Stepwise mutation of a nanobody against a carrier domain-containing protein

The target is a carrier domain-containing protein from Tritonibacter multivorans.

Target sequence: MVTTSLAETAVYEILTEFAEEWGLDDLELTGSTTLKCDMGFESTDIMQLFLGLQEAFPSVKIPFQNLIMTDGKFVEDVTVQEVIAFVNREIAGSFSPA

Starting nanobody, numbered sequentially along the chain: QVQLQESGGGLVQAGGSLTLSCAVSGLTSSVNALGWFRQAPGKEREFVAAIVLYDGSTYYTDSVKGRFTISRDNAKNTVFLQMNSLKPEDTAVYYCAALAVERASGSRVYEIKYYWGQGTQVTVSS

Here is the predicted structure of the unmutated complex.
Amino acid sequence: MVTTSLAETAVYEILTEFAEEWGLDDLELTGSTTLKCDMGFESTDIMQLFLGLQEAFPSVKIPFQNLIMTDGKFVEDVTVQEVIAFVNREIAGSFSPA
Amino acid sequence: QVQLQESGGGLVQAGGSLTLSCAVSGLTSSVNALGWFRQAPGKEREFVAAIVLYDGSTYYTDSVKGRFTISRDNAKNTVFLQMNSLKPEDTAVYYCAALAVERASGSRVYEIKYYWGQGTQVTVSS
């Protein structure tokens, strides 16, 4: 049984680069870490994260607005676990007729 | 390499129930989701249900919602499709499938690959 996914690996690789770039060496990245509150993401940083994820999965359309908006309103924050779950679900959406 | 083997197909009366099983071997961290597809005669293969391995999230095509349930036995690497309230329109060959995400060594780019079982026939008589 496999519990760690390659989407999880990709998300952590990108977030680790942000943390290193911002000098957040003391921050432990876990599934409960939040992008805005814990890591200090601003809107442009969230866009850069989504671009990095899209580049990592070029054959999958990842509609990032579905992660950060609910019923036409921006969510206040997202956790690392929520990003990973979202990416895994969008990859699973690639199940389409041959 | 992922291998998939379906079982449990057969003939069933309309309104009846049937459980399909899929034994999964060679499962690796590259596999993102497992699922079921079906193909009726003269039609294209269509998505039925999927389960995302990361968090157990499930998805269904609209025509089976409320009637079919995908589930998984983590200990035995087996995926199930419980089919209830079966209709003649559900008649098809059902395929177990895996969606994998793989990358070359040293690459940050992942590619999608699909693995298919051989299929099992489900026939729903009126």

All structures and binding outcomes here are predictions, with no experimental measurements behind them.

The first step mutates the binder with A33S+S57T, and the predicted interface is likely better than the starting one. In CDR1, A33 rests against target A92 and F95, while serine keeps only F95. In CDR2, position 57 lies against target R89 as either serine or threonine. These contacts do not explain the gain, and neither mutation can be credited alone. Both enter the baseline, the design from which the next variants are made.

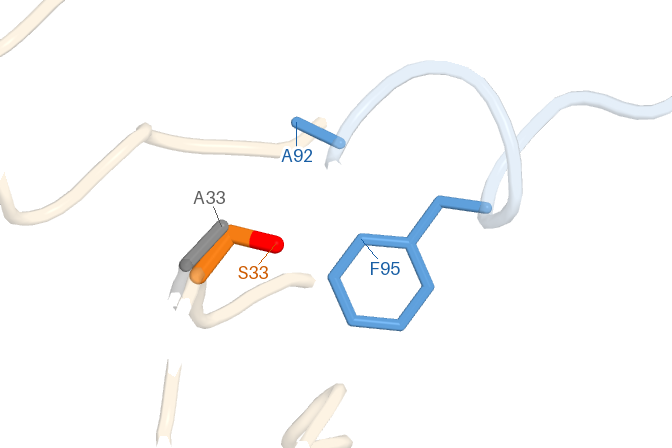
A33S beside target A92 and F95, with the old side chain gray, the new one orange and target residues blue. Here and below, any dashes link polar atoms that lie close in one sampled model; the text counts only contacts that most of the models share.

Next comes Y59E+L99Q, and the predicted outcome is a decline in binding. Position 59 in CDR2 only grazes the target before and after. In CDR3, L99 sits against target S94 and F95. Glutamine keeps F95 and hydrogen-bonds to S94 and the I91 backbone, but binder N32 loses hydrogen bonds to target N88 and the A92 backbone. The new bonds may not repay that loss.

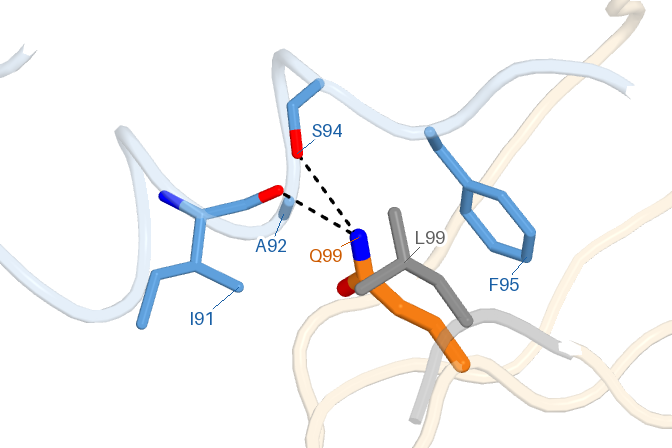
L99Q with target I91, A92, S94 and F95.

Swap in L99Q+V109I and the binder is predicted to end up weaker. Position 109 in CDR3 touches target P58 either way. Q99 makes the same bonds as before, and binder N32 loses the same two. The repetition suggests that an amide beside the aromatic ring of target F95 unsettles its neighbors.

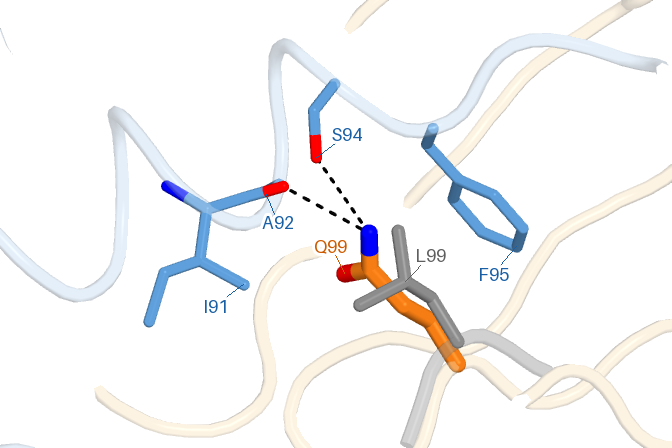
L99Q near target I91, A92, S94 and F95.

The prediction for S29N+L34D is that binding stays about the same. In CDR1, S29 skims target T4 to L6, whereas asparagine settles against T3. Position 34 hardly reaches target F95 as leucine or aspartate, which may be why a charge is tolerated. The baseline stands.

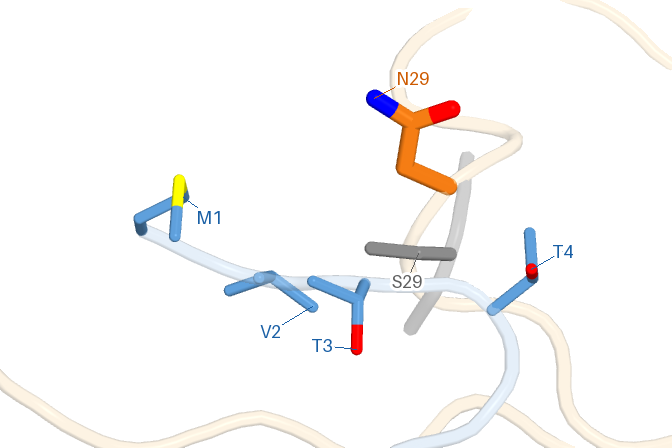
S29N beside target M1, V2, T3 and T4.

With Y114W, the modelled interface is likely better than the baseline's. This CDR3 tyrosine hydrogen-bonds to the backbone of target S94. Tryptophan gives up that bond and lies against both S94 and F95. Binder L99 gains contact with target I91, while binder S33 and A97 lose F95. A broad ring appears to serve better here than a hydroxyl, and W114 joins the baseline.

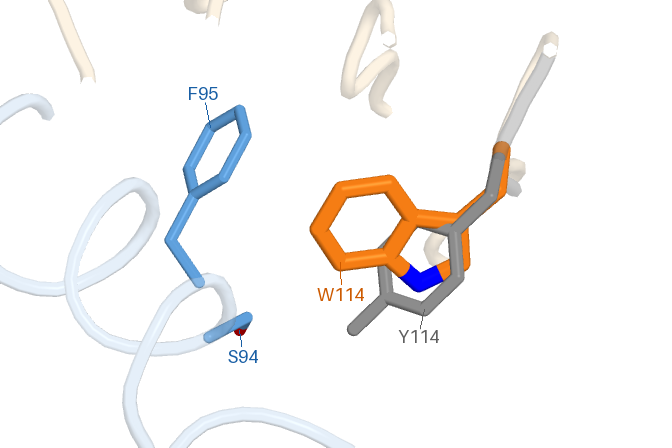
Y114W with target S94 and F95.

The binder then receives V52W+W114N, and predicted binding falls sharply. No reliable complex emerges, so the new contacts are unknown. V52 in CDR2 fits against target helix residue N88, where tryptophan may be too bulky, and asparagine at 114 removes the ring covering target F95. Either could be responsible.

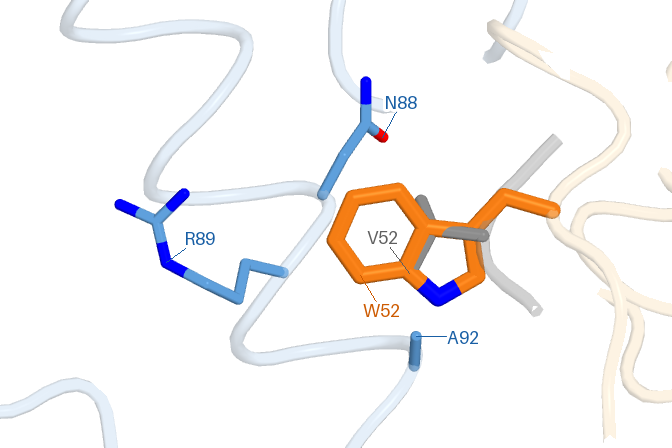
V52W with target N88, R89 and A92.

Put in N32T+L34Y+E102I and the binder is expected to be far weaker, again without a trustworthy arrangement on the target. Binder L34 and E102 have only marginal contacts, but N32 hydrogen-bonds to both the side chain and backbone of target N88. Threonine lacks the amide for that pairing, a plausible cause, although tyrosine at 34 could also disturb the loop.

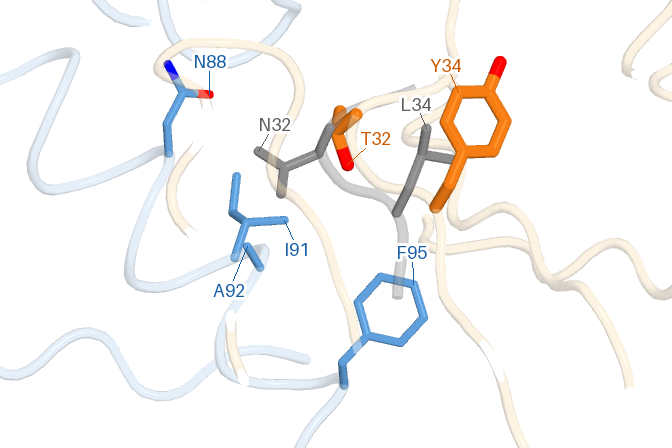
N32T and L34Y with target N88, I91, A92 and F95.

S30W+A97F+V101F is predicted to weaken binding greatly. W30 stays on target L6, and F97 presses on target F95, which alanine only brushed. V101 in CDR3 contacts target F57 and I91, and phenylalanine adds L6 and V60. Yet binder N32 loses both bonds to target N88. Three large rings together may push the binder out of register, so more contact need not mean a better fit.

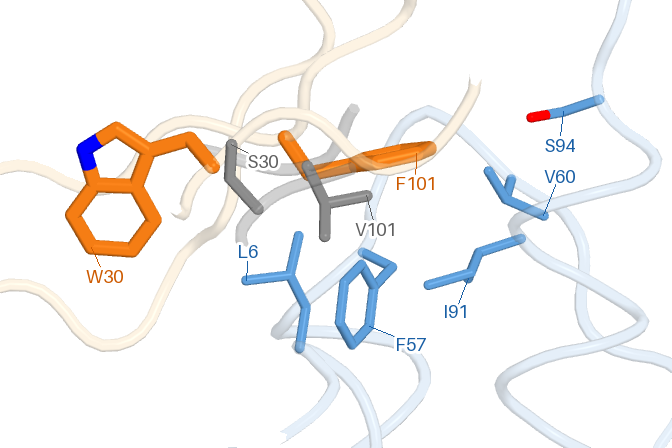
V101F and S30W among target L6, F57, V60, I91 and S94.

For L34I+L99Q+W114H, the computed interface is likely worse than the baseline's. I34 remains peripheral. Q99 again bonds to target I91 and S94, and again binder N32 loses a bond to N88. The smaller H114 ring keeps target F95 but not S94. Glutamine at 99 is a recurring suspect, though never tested alone.

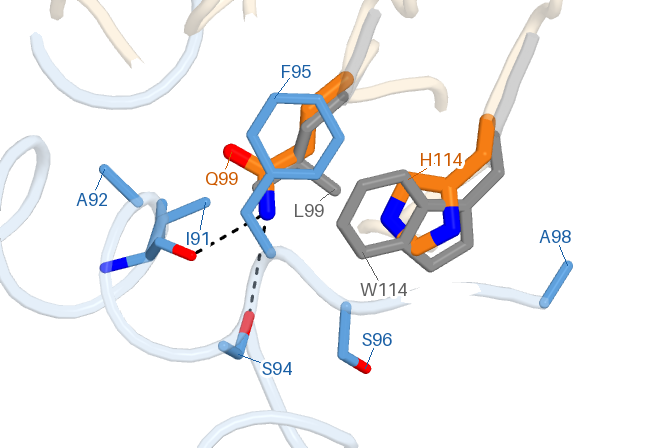
L99Q and W114H around target I91, A92, S94 and F95.

The next step is V109I alone, and the predicted outcome is essentially no change. Both side chains rest on target P58, and the extra carbon finds no new partner. This points to L99Q as the likelier culprit in their earlier pairing. The baseline keeps valine.

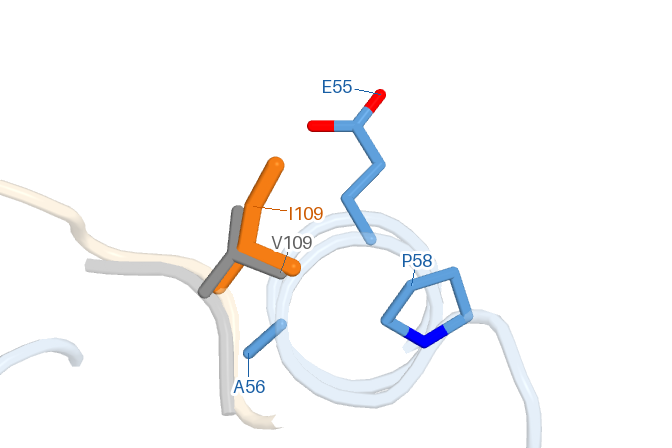
V109I beside target E55, A56 and P58.

Substitute Y54M and the binder comes out weaker in the prediction. In CDR2, Y54 spans target V2 and helix residues I84, A85 and N88. Methionine keeps the helix contacts but loses V2, and binder V52 slips off N88. A flat, rigid ring seems to cover this surface better than a flexible chain.

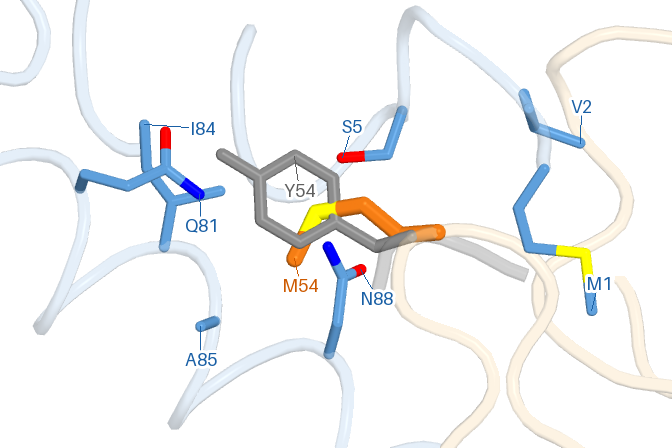
Y54M with target V2, I84, A85 and N88.

The expectation for A50L+R108H+Y110R is much weaker binding, and no convincing complex forms. In the baseline, A50 sits against target F95 and R108 makes a salt bridge with target E17. Y110 lies on target L6, A10, A56 and F57, with a backbone hydrogen bond to A56. Possible causes are crowding at 50, loss of charge at 108 and a charge thrust into the nonpolar patch at 110.

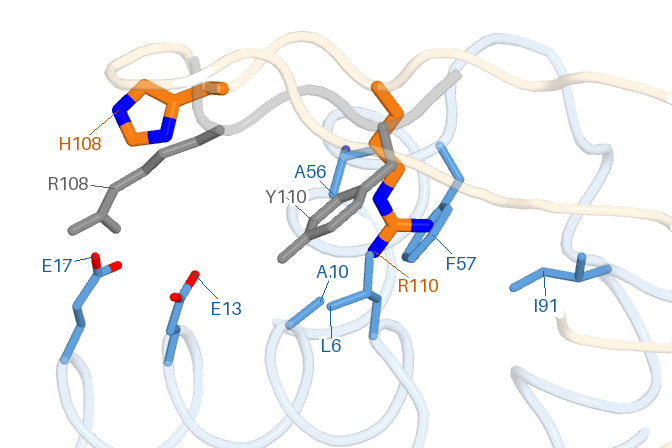
Y110R and R108H laid onto the baseline's pose, near target L6, A10, E13, E17, A56 and F57.

With L34V+V101L+S107T, the predicted interface is likely better than the baseline's. V34 remains marginal, and position 107 has no stable target contact. L101 keeps valine's contacts with target F57 and I91 and also reaches L6, which binder S30 releases. Binder E111 gains a hydrogen bond to target S59. Leucine plausibly fills the hydrophobic patch without crowding it, though its effect is not isolated. All three mutations are carried forward.

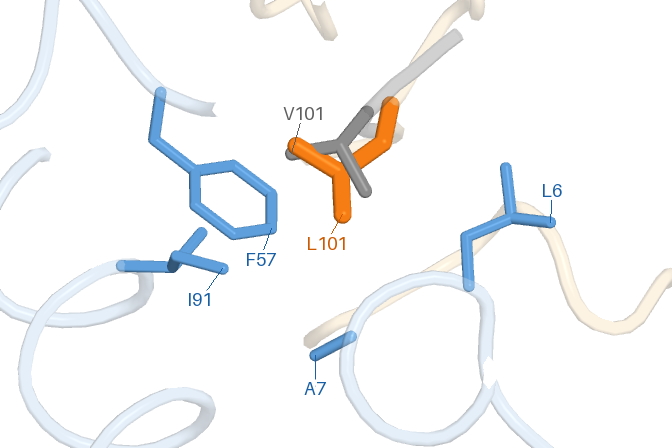
V101L among target L6, A7, F57 and I91.

S30A+N32Q+Y59F follows, and the predicted result is a steep decline. A30 stays marginal and F59 contacts target A92. Position 32 changes partners entirely: asparagine holds target N88 and I91, while glutamine bonds to the backbone of T4 and L6. Binder S29 also loses its backbone bond to L6. The amide's reach apparently matters as well as its chemistry.

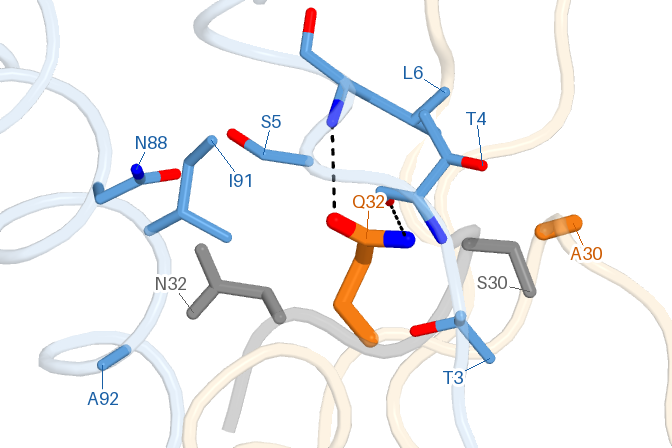
N32Q and S30A with target T4, L6, N88, I91 and A92.

Swap in A50L+R108T and the modelled binder ends up far weaker. R108 pairs with target E13 and E17, and neutral threonine loses both salt bridges. L50 contacts target A92 instead of F95, and binder framework residues F37 and F47 also lose F95. Leucine may displace that ring, but the two effects cannot be separated.

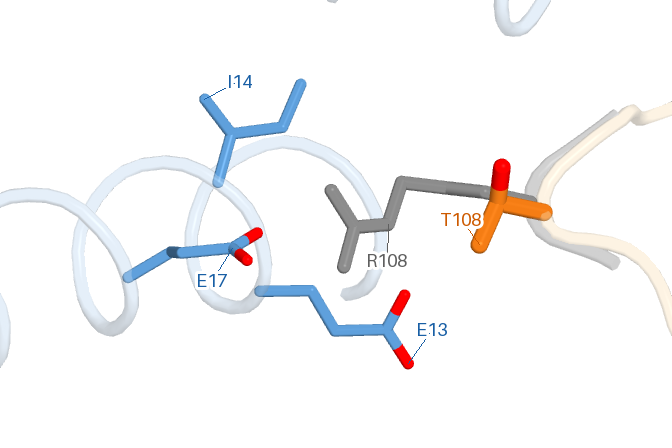
R108T beside target E13, I14 and E17.

G35H+L101R+Y110F is predicted to weaken binding severely, leaving no dependable model of the complex. Histidine adds bulk where G35 sits close to target F95, and arginine brings charge to the patch formed by target L6, F57 and I91. Both look more disruptive than losing the Y110 hydroxyl, but that is an inference.

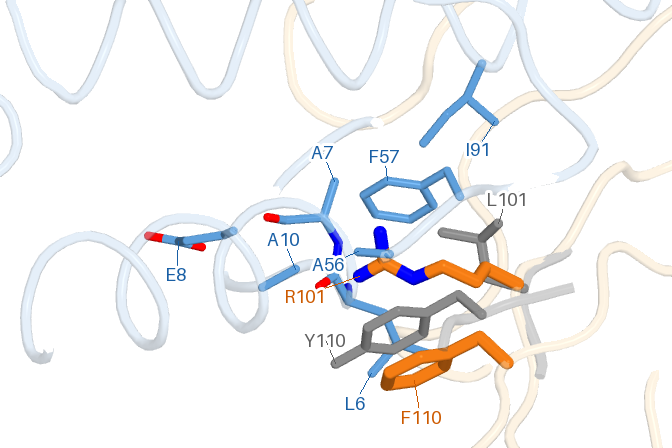
Y110F and L101R laid onto the baseline's pose, among target L6, A10, A56, F57 and I91.

For R108K, the computed interface is likely about equal to the baseline's. Lysine keeps the salt bridge to target E17 and drops the one to E13. Positive charge thus seems more important here than the particular side chain. The baseline retains arginine.

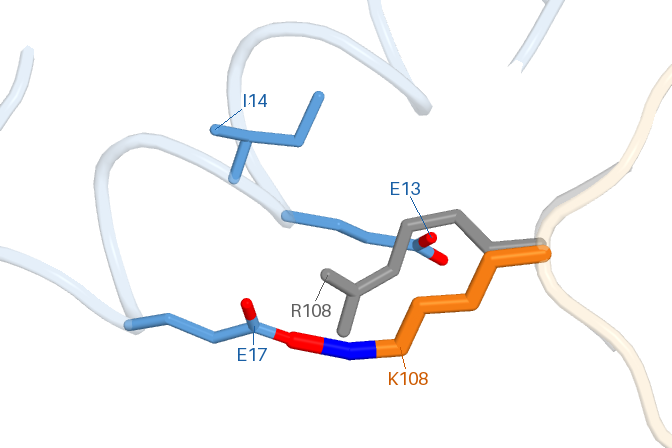
R108K beside target E13, I14 and E17.

The binder now takes L101D+R103Y+Y110W, and predicted binding declines. D101 keeps target L6 but loses F57 and I91, as might be expected of a short, charged residue. Y103 loses arginine's salt bridge to target E13. W110 preserves tyrosine's contacts and adds target T9, so the other two mutations are the likelier causes.

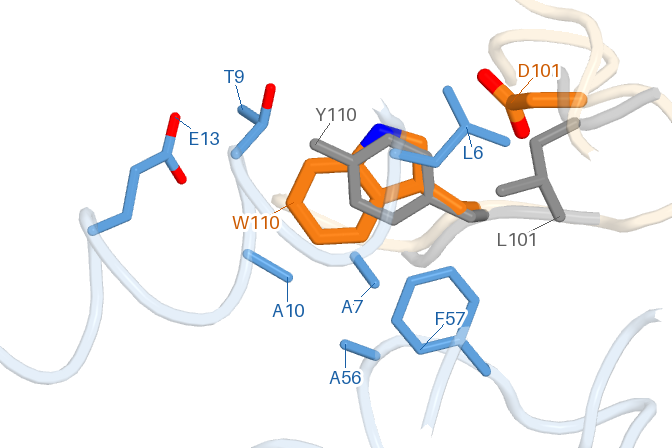
Y110W and L101D with target L6, T9, A10, E13, A56 and F57.

The best design overall carries A33S+L34V+S57T+V101L+S107T+Y114W. It is predicted to bind far better than the start, with a confidently modelled interface.

Final sequence: QVQLQESGGGLVQAGGSLTLSCAVSGLTSSVNSVGWFRQAPGKEREFVAAIVLYDGTTYYTDSVKGRFTISRDNAKNTVFLQMNSLKPEDTAVYYCAALALERASGTRVYEIKWYWGQGTQVTVSS

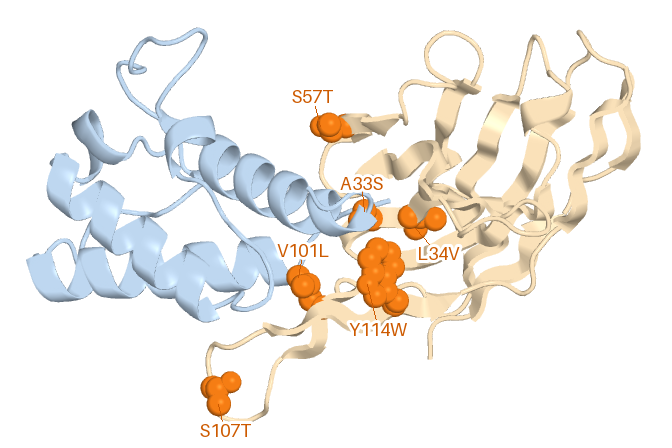
The final complex, with the target pale blue, the binder pale orange and the changed side chains as orange spheres.

The predictions favor a binder that surrounds target F95 with nonpolar side chains: F37, F47, a small A50, L99 and a broad ring such as W114. The patch around target L6, F57 and I91 suits a medium aliphatic residue at binder position 101, with an aromatic at 110 extending to target A10 and A56. Along the target helix bearing N88 and R89, they favor binder N32 for hydrogen bonds, a compact V52, an aromatic Y54 and D55 for its salt bridge. Target E13 and E17 call for positive charge at binder positions 103 and 108, with lysine an acceptable stand-in at 108.

The predictions disfavor methionine at binder position 54 and, on evidence from combined mutations, glutamine at 99, charge at 101, added bulk at 50 or 52, and replacing N32. Extra contacts seem to be a poor trade when they cost the hydrogen bonds to target N88.